Q: The target is an acyltransferase from Listeria booriae.

Target sequence: MISWKKWKRIIGVRRVRCYIAIKNLFGTSISIGRGLYFRRNFSIVTLAEGHISIGSNVFFNNNCSVNCCDAITIGNNVMFGENVHLYDHDHRYALGTDLFAEQGYSTAPIIIGNNCWIATNVTILKGTQIGNNVVIGAGCTINQNIPDNTVVTASQHLNIRENTKTYN

Starting minibinder sequence: DDRDDDALLKTLKTMLKNFVKLVKPKLQKPAQKVYKKAVKFIDDNGGDDDFDDDFWADIDAYFSELIELAAS

Here is the predicted structure of the unmutated complex.
Amino acid sequence: MISWKKWKRIIGVRRVRCYIAIKNLFGTSISIGRGLYFRRNFSIVTLAEGHISIGSNVFFNNNCSVNCCDAITIGNNVMFGENVHLYDHDHRYALGTDLFAEQGYSTAPIIIGNNCWIATNVTILKGTQIGNNVVIGAGCTINQNIPDNTVVTASQHLNIRENTKTYN
Amino acid sequence: DDRDDDALLKTLKTMLKNFVKLVKPKLQKPAQKVYKKAVKFIDDNGGDDDFDDDFWADIDAYFSELIELAAS
């Protein structure tokens, strides 16, 4: 008998595969190479004329999302940790006559090269180009280009003060 | 549905091998130790077609050890 966890995985995989098939019916392209594997709560979405290309041997851990309005390209042999999110767009917020909700999206493509490791809790923002053989450390928000053969980490700046209140 | 399970395990081993190459030469010995342990774990546990959360927690731990070495 198939376990409840295996049933949830089967349903989750079929939902994603069905979405891809529907998006490709009319020339909208979600191109995926061999060996795509994703764990629980994976989301892959195209809006407007968005195009997603994923190469071979790409792994998405739990709670990852690929959110595309323009173009997101992922190469071969790429591993994503948990809770990694790609957005090639954000909402426009220009001042003027139009309401923020009515201004649509500002887009720029995301490119991720080959042999990359994107660790847990990483967000990759529009216009980011990540080269080949890159490691991105946990908790990074990437909004700039990362050259080949780079290890990226983020430092945290904490404001720490003694509690100098005295009981009166 | 387990049609690509052997391909997944081969991909995990290949990713581990390629990530070891990103570790500095002076840290290669500990990186190779992590790689060998991870490959043994995959070989010992990869024959099970039901990759549960415990399997993935150990996989994630091996990759995290390599990222710490690569970031050093």
């Amino acid at each position: 008998m198939i376990s409840w966890k295996k049933w949830k995985r089967i349903i989750g995989v079929r939902r994603v595969r069905c979405y891809i098939a529907i998006k490709n019916l009319f020339g909208t392209s979600i191109s995926i190479g061999r060996g795509l594997y994703f764990r629980r709560n994976f989301s892959i979405v195209t809006l407007a004329e968005g195009h997603i290309s994923i190469g071979s041997n790409v792994f998405f851990n739990n709670n990852c999302s690929v959110n595309c309005c323009d173009a997101i390209t992922i190469g071969n042999n790429v591993m994503f940790g948990e809770n990694v999110h790609l957005y090639d767009h954000d909402h426009r917020y220009a001042l003027g006559t139009d309401l923020f909700a009515e201004q649509g999206y500002s887009t720029a493509p995301i490119i991720i090269g080959n042999n990359c490791w994107i660790a847990t809790n990483v967000t990759i923002l529009k216009g980011t180009q990540i080269g080949n053989n890159v490691v991105i450390g946990a908790g990074c928000t990437i909004n700039q280009n990362i050259p080949d053969n780079t290890v990226v980490t983020a430092s945290q700046h904490l404001n720490i003060r003694e509690n100098t209140k005295t009981y009166n | 549905d387990d049609r690509d399970d052997d391909a997944l395990l081969k991909t995990l081993k290949t990713m581990l091998k390629n990530f070891v190459k990103l570790v500095k030469p002076k840290l290669q010995k500990p990186a190779q130790k992590v790689y060998k342990k991870a490959v043994k774990f995959i070989d010992d546990n990869g024959g099970d077609d039901d990759f549960d959360d415990d399997f993935w927690a150990d996989i994630d731990a091996y990759f995290s050890e390599l990222i710490e070495l690569a970031a050093s």

A: Every structure and every effect on binding here comes from computational prediction, not from measurement.

Q: Which way does the binder change L22E shift affinity for the target?

A: Downward; predicted affinity drops. Binder L22, in helix 1, rests against target N133, while the glutamate variant has no reliably placed complex. A charge may be poorly tolerated where leucine covers the target surface. The starting design stays.

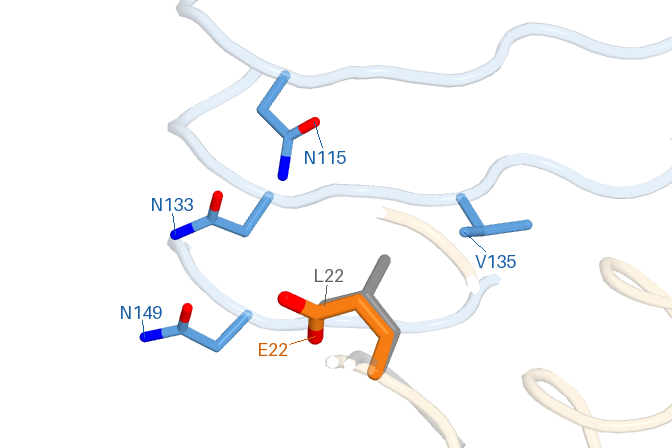
L22E is laid onto the earlier pose near target N133 and V135, with the old side chain gray, the new one orange and target residues blue. In every panel, a dashed line is a polar contact in that particular model; only those that persist from model to model count as bonds in the text.

Q: With F19W, is binding tightened or loosened?

A: Seemingly neither, in the prediction. In helix 1, binder F19 lies against target N115, C116 and W117. Tryptophan meets target N133 and V135 instead, and binder F63 loses touch with target W117. The larger ring appears only to trade contacts, and it is not kept.

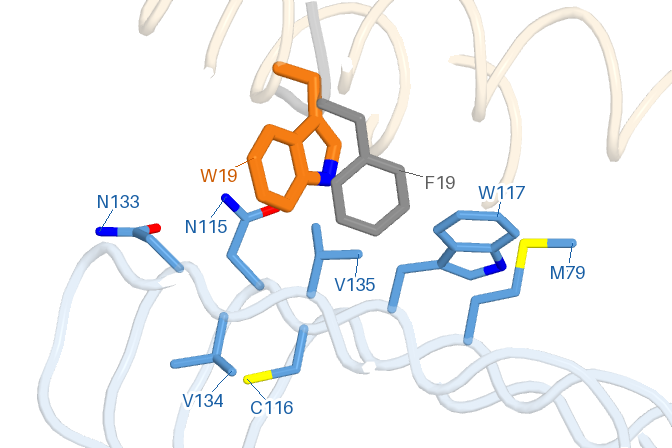
F19W is shown with target N115, C116, W117, N133 and V135.

Q: Is T11P a neutral change as far as binding goes?

A: No, it's predicted to be detrimental. Binder T11 hydrogen-bonds to target N57, and with proline no dependable binding arrangement emerges. Proline lacks both the hydroxyl and a backbone NH, so it may distort helix 1 as well as remove that bond. Threonine stays.

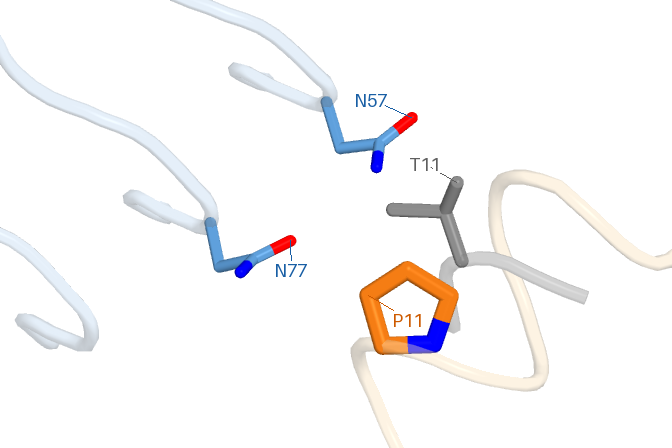
T11P is shown beside target N57 and N77.

Q: In which direction does W56E move affinity?

A: Downward; predicted affinity drops sharply. Binder W56, in helix 3, lies against target Y37, R39 and F59, and the variant cannot be placed with confidence. Glutamate could in principle pair with arginine, but it probably cannot replace a broad ring against aromatic neighbours. Tryptophan stays.

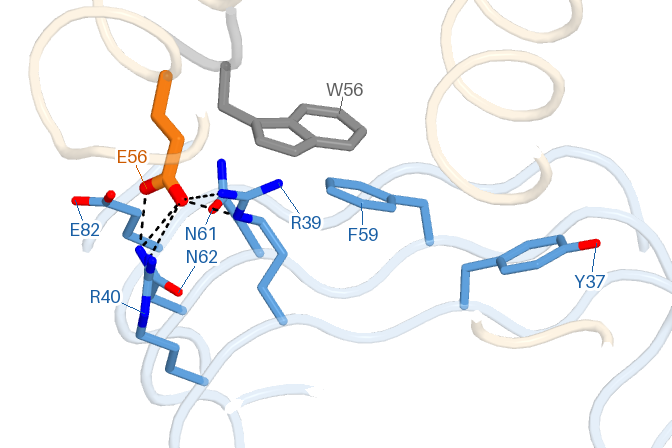
W56E is shown with target Y37, R39 and F59.

Q: Does L66R tighten or loosen binding?

A: It loosens it greatly, by the look of the prediction, and is dropped. Binder L66, in helix 3, has no consistent target contact, so contacts don't explain why the variant's placement becomes uncertain. Arginine might disturb the binder's own hydrophobic packing.

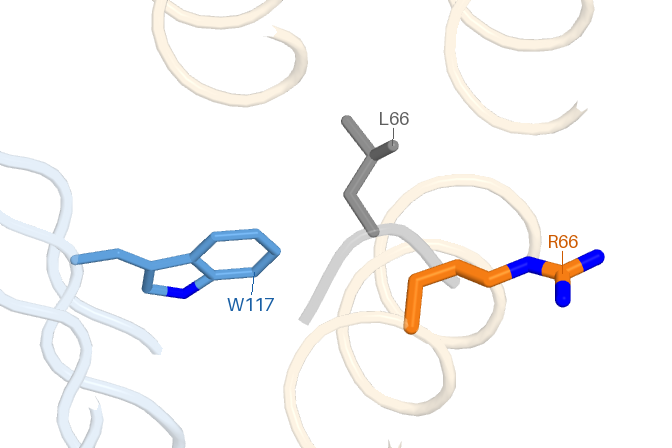
L66R is laid onto the earlier pose near target W117.

Q: Is D5E+L12I+F63M neutral for binding?

A: No, it's predicted to be strongly beneficial, and becomes the best design so far. Binder positions 5 and 12 in helix 1 start without steady partners; now E5 forms a salt bridge with target R9, and I12 meets target M79. In helix 3, binder M63 keeps phenylalanine's contact with target W117 but leaves M79.

The binder also shifts: its T11 reaches target N77, and its M15 exchanges target V78 for C116 and W117. Binder L22 and I67 part from target N133 and W117, respectively. The overall fit may be better, but no single change can take the credit.

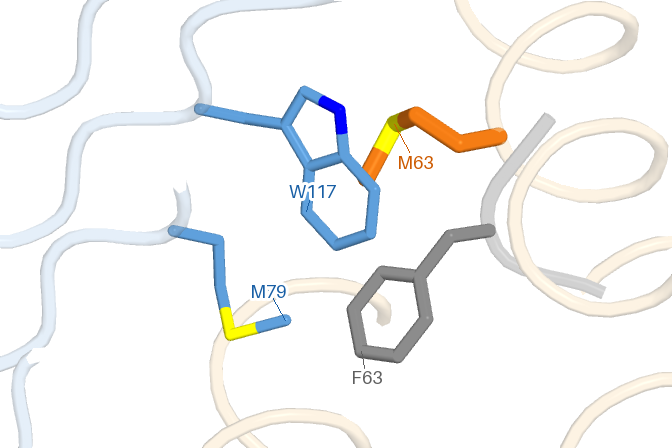
F63M is shown with target M79 and W117.

Q: Which way does M15K shift affinity?

A: Downward; modelled affinity falls steeply. Binder M15, in helix 1, sits among target N77, M79, C116 and W117, and lysine leaves no convincing complex. Burying a charge in this largely nonpolar patch is probably costly. The change is dropped.

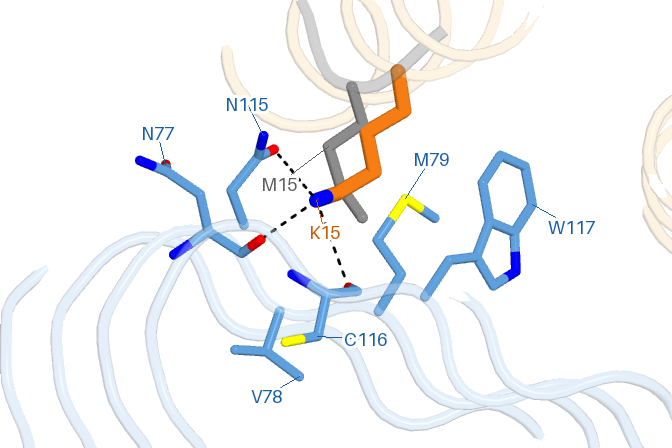
M15K is shown among target N77, M79, C116 and W117.

Q: With R3D+L8M+F19T, all in helix 1, is binding tightened or loosened?

A: Seemingly neither, as modelled, so none is carried forward. Binder position 3 has no steady partner either way, and M8 covers target Y37 and F59 as leucine does. Binder F19 now spans target N115, C116, W117, N133 and V135, whereas threonine keeps only V135. Meanwhile binder M15 gains target V78, and binder I67 gains target G137. Gains and losses may cancel.

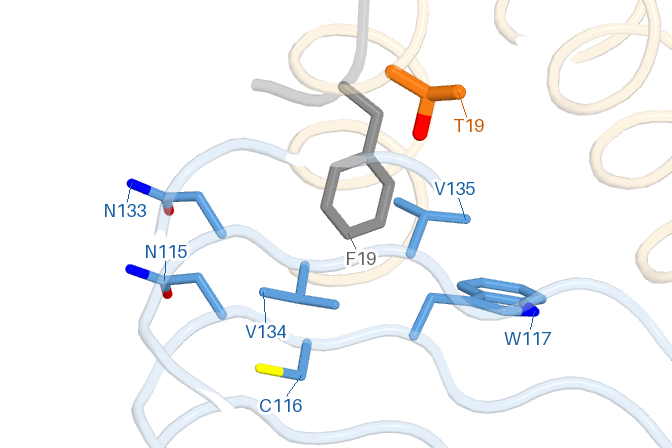
F19T is shown with target N115, C116, W117, N133 and V135.

Q: Is M15L a neutral change?

A: No, it's predicted to be beneficial, and joins the best design so far. Binder L15 retains target M79 and W117, giving up N77 and C116 for N115. Leucine is still hydrophobic but less flexible than methionine, so it may settle into this patch more readily.

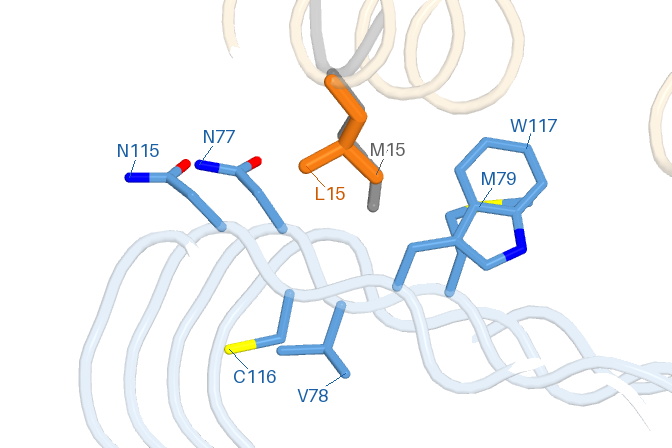
M15L is shown with target M79, N115 and W117.

Q: In which direction does I12L move affinity?

A: Neither direction; predicted affinity is about unchanged. Either isomer at binder position 12 touches target M79 and W117, and binder T11 and W56 gain contact with target M79 without evident benefit. The exact branching seems unimportant here. Isoleucine stays.

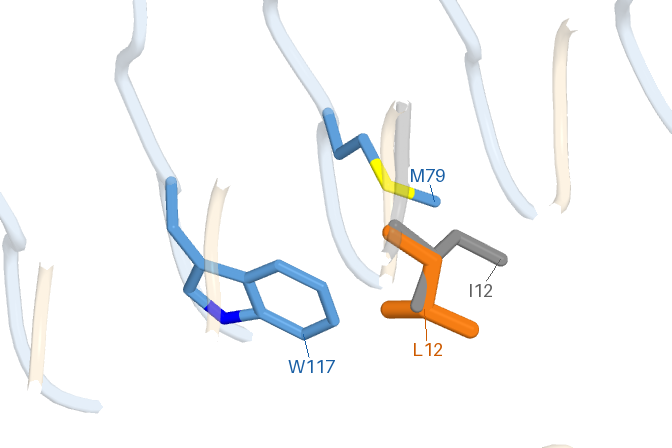
I12L is shown beside target M79 and W117.

Q: With D53A+W56K+M63Q, is binding tightened or loosened?

A: Greatly loosened, by the look of the prediction. In helix 3, binder D53 forms salt bridges with target R39 and R40, binder W56 leans on target R39 and F59, and binder M63 on target W117. The variant has no trustworthy placement and is dropped. Losing the acid, putting lysine near arginines and making a nonpolar contact polar could each contribute.

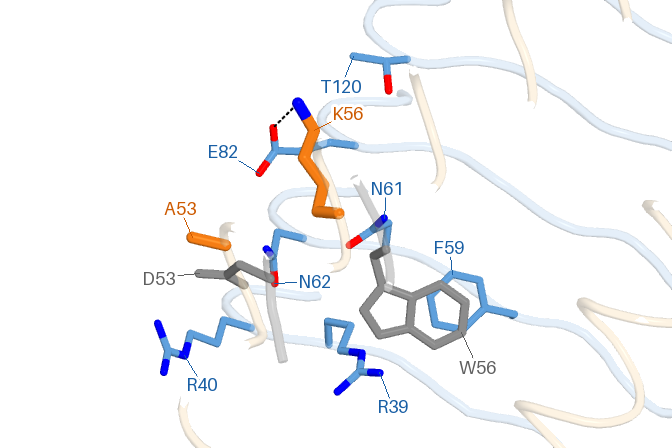
W56K and D53A are shown with target R39, R40 and F59.

Q: Is N18Y neutral as far as binding goes?

A: No, it's computed to be detrimental, so asparagine stays. Binder N18, in helix 1, only grazes target N115 and N133, while tyrosine rests more fully against N115. The contacts don't explain the loss.

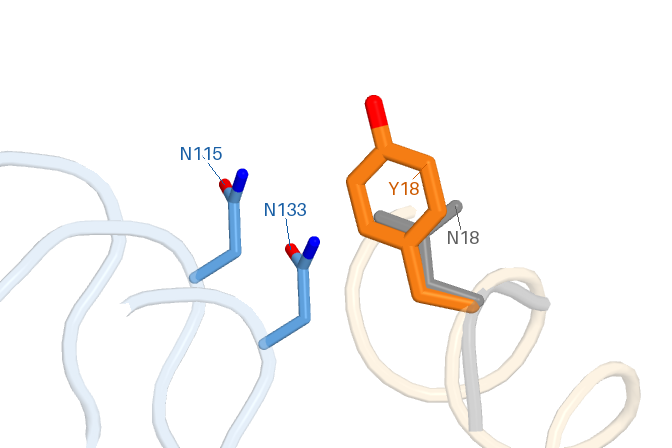
N18Y is shown beside target N115 and N133.

Q: Which way does F19T alone shift affinity?

A: Upward; predicted affinity rises, giving a new best design so far. Binder F19 here touches target C116, W117, V134 and V135, and threonine keeps only V135. However, binder T11 gains a hydrogen bond to target N77, and binder L15 reaches target C116. A smaller side chain may let helix 1 seat better than either aromatic does. The earlier, neutral trial containing F19T has accompanying changes and methionine at binder position 15, so context probably matters.

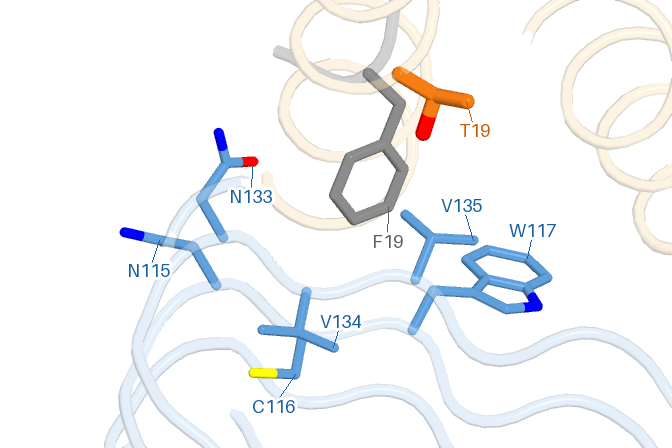
F19T is shown with target C116, W117, V134 and V135.

Q: Does T11F+M63F+I67A tighten or loosen binding?

A: It loosens it greatly in the prediction, and is dropped. Binder F11 touches target N77, V78 and M79 but loses threonine's hydrogen bond. Binder F63 adds target M79 to W117. Binder I67, in helix 3, sits on target V135 and G137, whereas alanine merely brushes W117, V135 and V151. Binder L15 also loses target M79, though contacts appear elsewhere, including a salt bridge from binder E5 to target R9. The lost bond and packing may outweigh these gains, but the causes aren't separable.

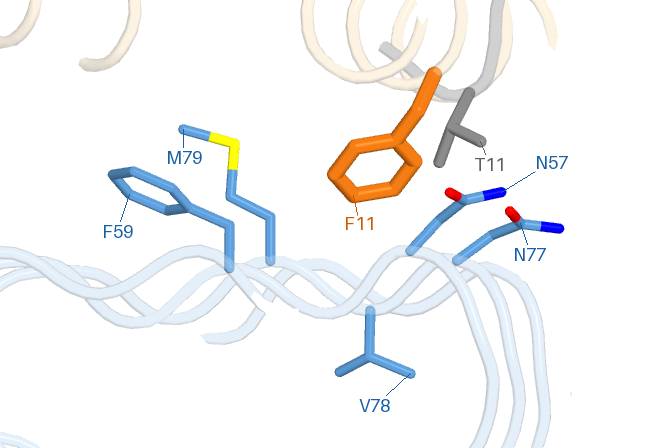
T11F is shown with target N77, V78 and M79.

Q: Is D4N+L22D+I67L neutral for binding?

A: No, it's predicted to be severely detrimental, and is not kept. Binder D4, in helix 1, skims target G35, binder L22 now lies against target N149 and V151, and binder I67 against target V135 and G137. The variant finds no reliable arrangement. As with L22E, an acid replaces that leucine, which makes it a suspect without clearing the other changes.

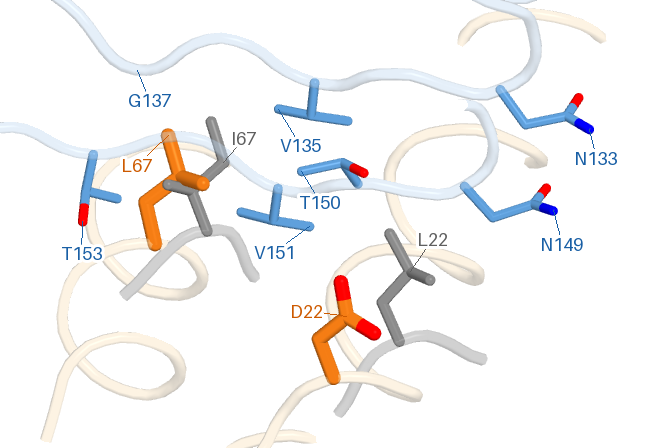
I67L and L22D are shown with target V135, G137, N149 and V151.

Q: In which direction does D53L move affinity?

A: Downward; expected affinity drops sharply. The salt bridges from binder D53 to target R39 and R40 vanish, and leucine makes only glancing contact with target R39, N62 and E82. This single change suggests that the arginines need a negatively charged partner. Aspartate stays.

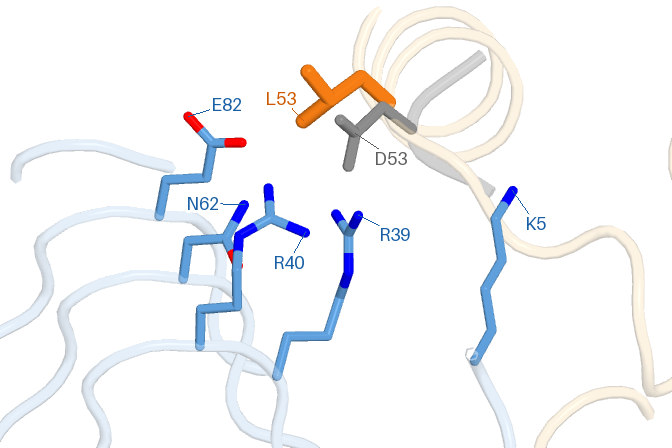
D53L is shown with target R39, R40, N62 and E82.

Q: With L8F+M63F+A71F, is binding tightened or loosened?

A: Loosened, as modelled, so the set is dropped. Binder F8 adds target M79 to Y37 and F59, and binder F63 stays on target W117. In helix 3, binder F71 covers target V151, V152 and T153, where alanine hardly reaches T153. Despite further gains elsewhere, binder T11 loses its hydrogen bond, binder I67 leaves target G137, and binder D53 approaches the like-charged target E82. Together, the bulky rings may push the interface out of register.

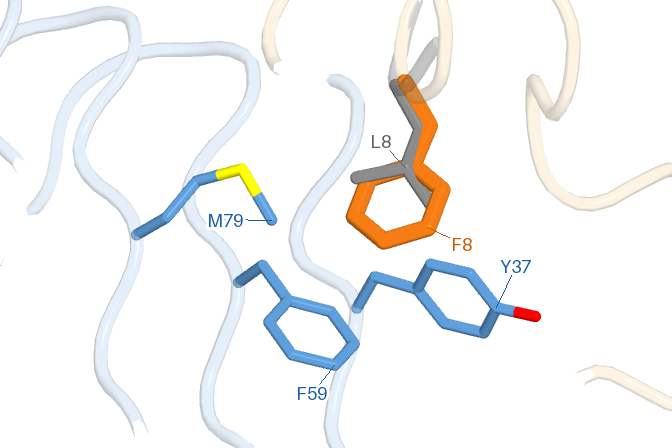
L8F is shown with target Y37, F59 and M79.

Q: Is D4H a neutral change?

A: Yes, it's predicted to be neutral. Binder D4 only skims target G35, while histidine rests on G35 and Y37. This extra contact near the binder's end seems to add little, and aspartate stays.

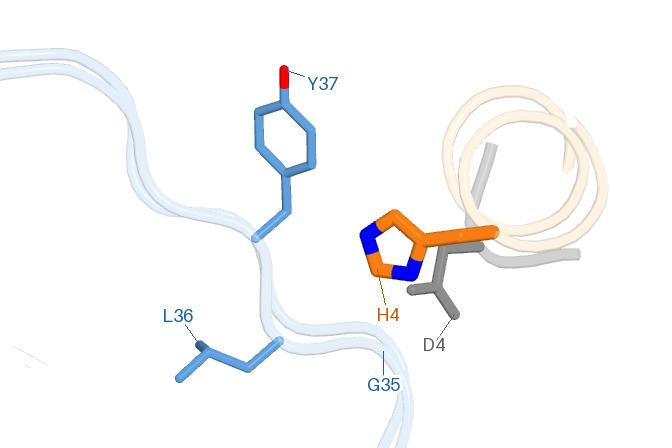
D4H is shown beside target G35, L36 and Y37.

Q: Which design is best overall?

A: The one carrying D5E+L12I+M15L+F19T+F63M, which is predicted to bind far better than the start and has a confidently modelled interface.

Its sequence: DDRDEDALLKTIKTLLKNTVKLVKPKLQKPAQKVYKKAVKFIDDNGGDDDFDDDFWADIDAYMSELIELAAS

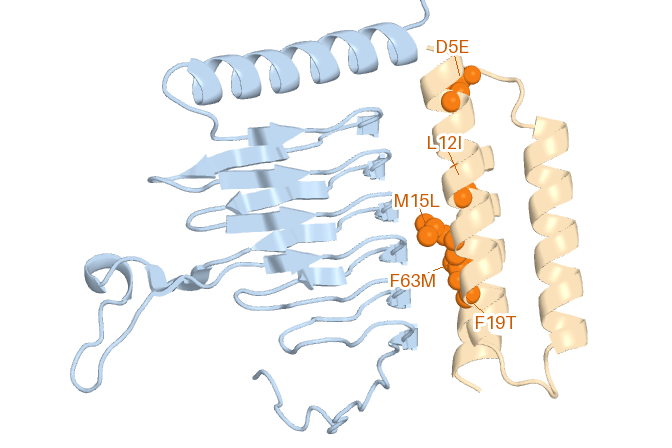
The whole final complex is shown with the target pale blue, the binder pale orange and side chains that differ from the start as orange spheres.

Q: What does this target want from a binder?

A: The predictions favor a hydrophobic face across helices 1 and 3, supported by well-placed polar groups. On helix 1, binder L8 covers target Y37 and F59, and isoleucine or leucine at position 12 meets target M79. Leucine is preferred at binder position 15, against target M79 and W117. Binder T11 offers a hydrogen bond to target N77, a small threonine at 19 suits target V135 in this background, and binder L22 rests on target N149 and V151.

On helix 3, they favor an acid at binder position 53 for target R39 and R40, and tryptophan at 56 for target R39 and F59. Binder M63 and I67 supply nonpolar contact with target W117 and V135, respectively, though neither is varied alone.

The predictions argue against charges at binder positions 15, 22, 56 and 66, proline at 11, tyrosine at 18 and removing the acid at 53. They also discourage adding bulk just to gain contact: larger rings can touch more of the target without improving predicted binding.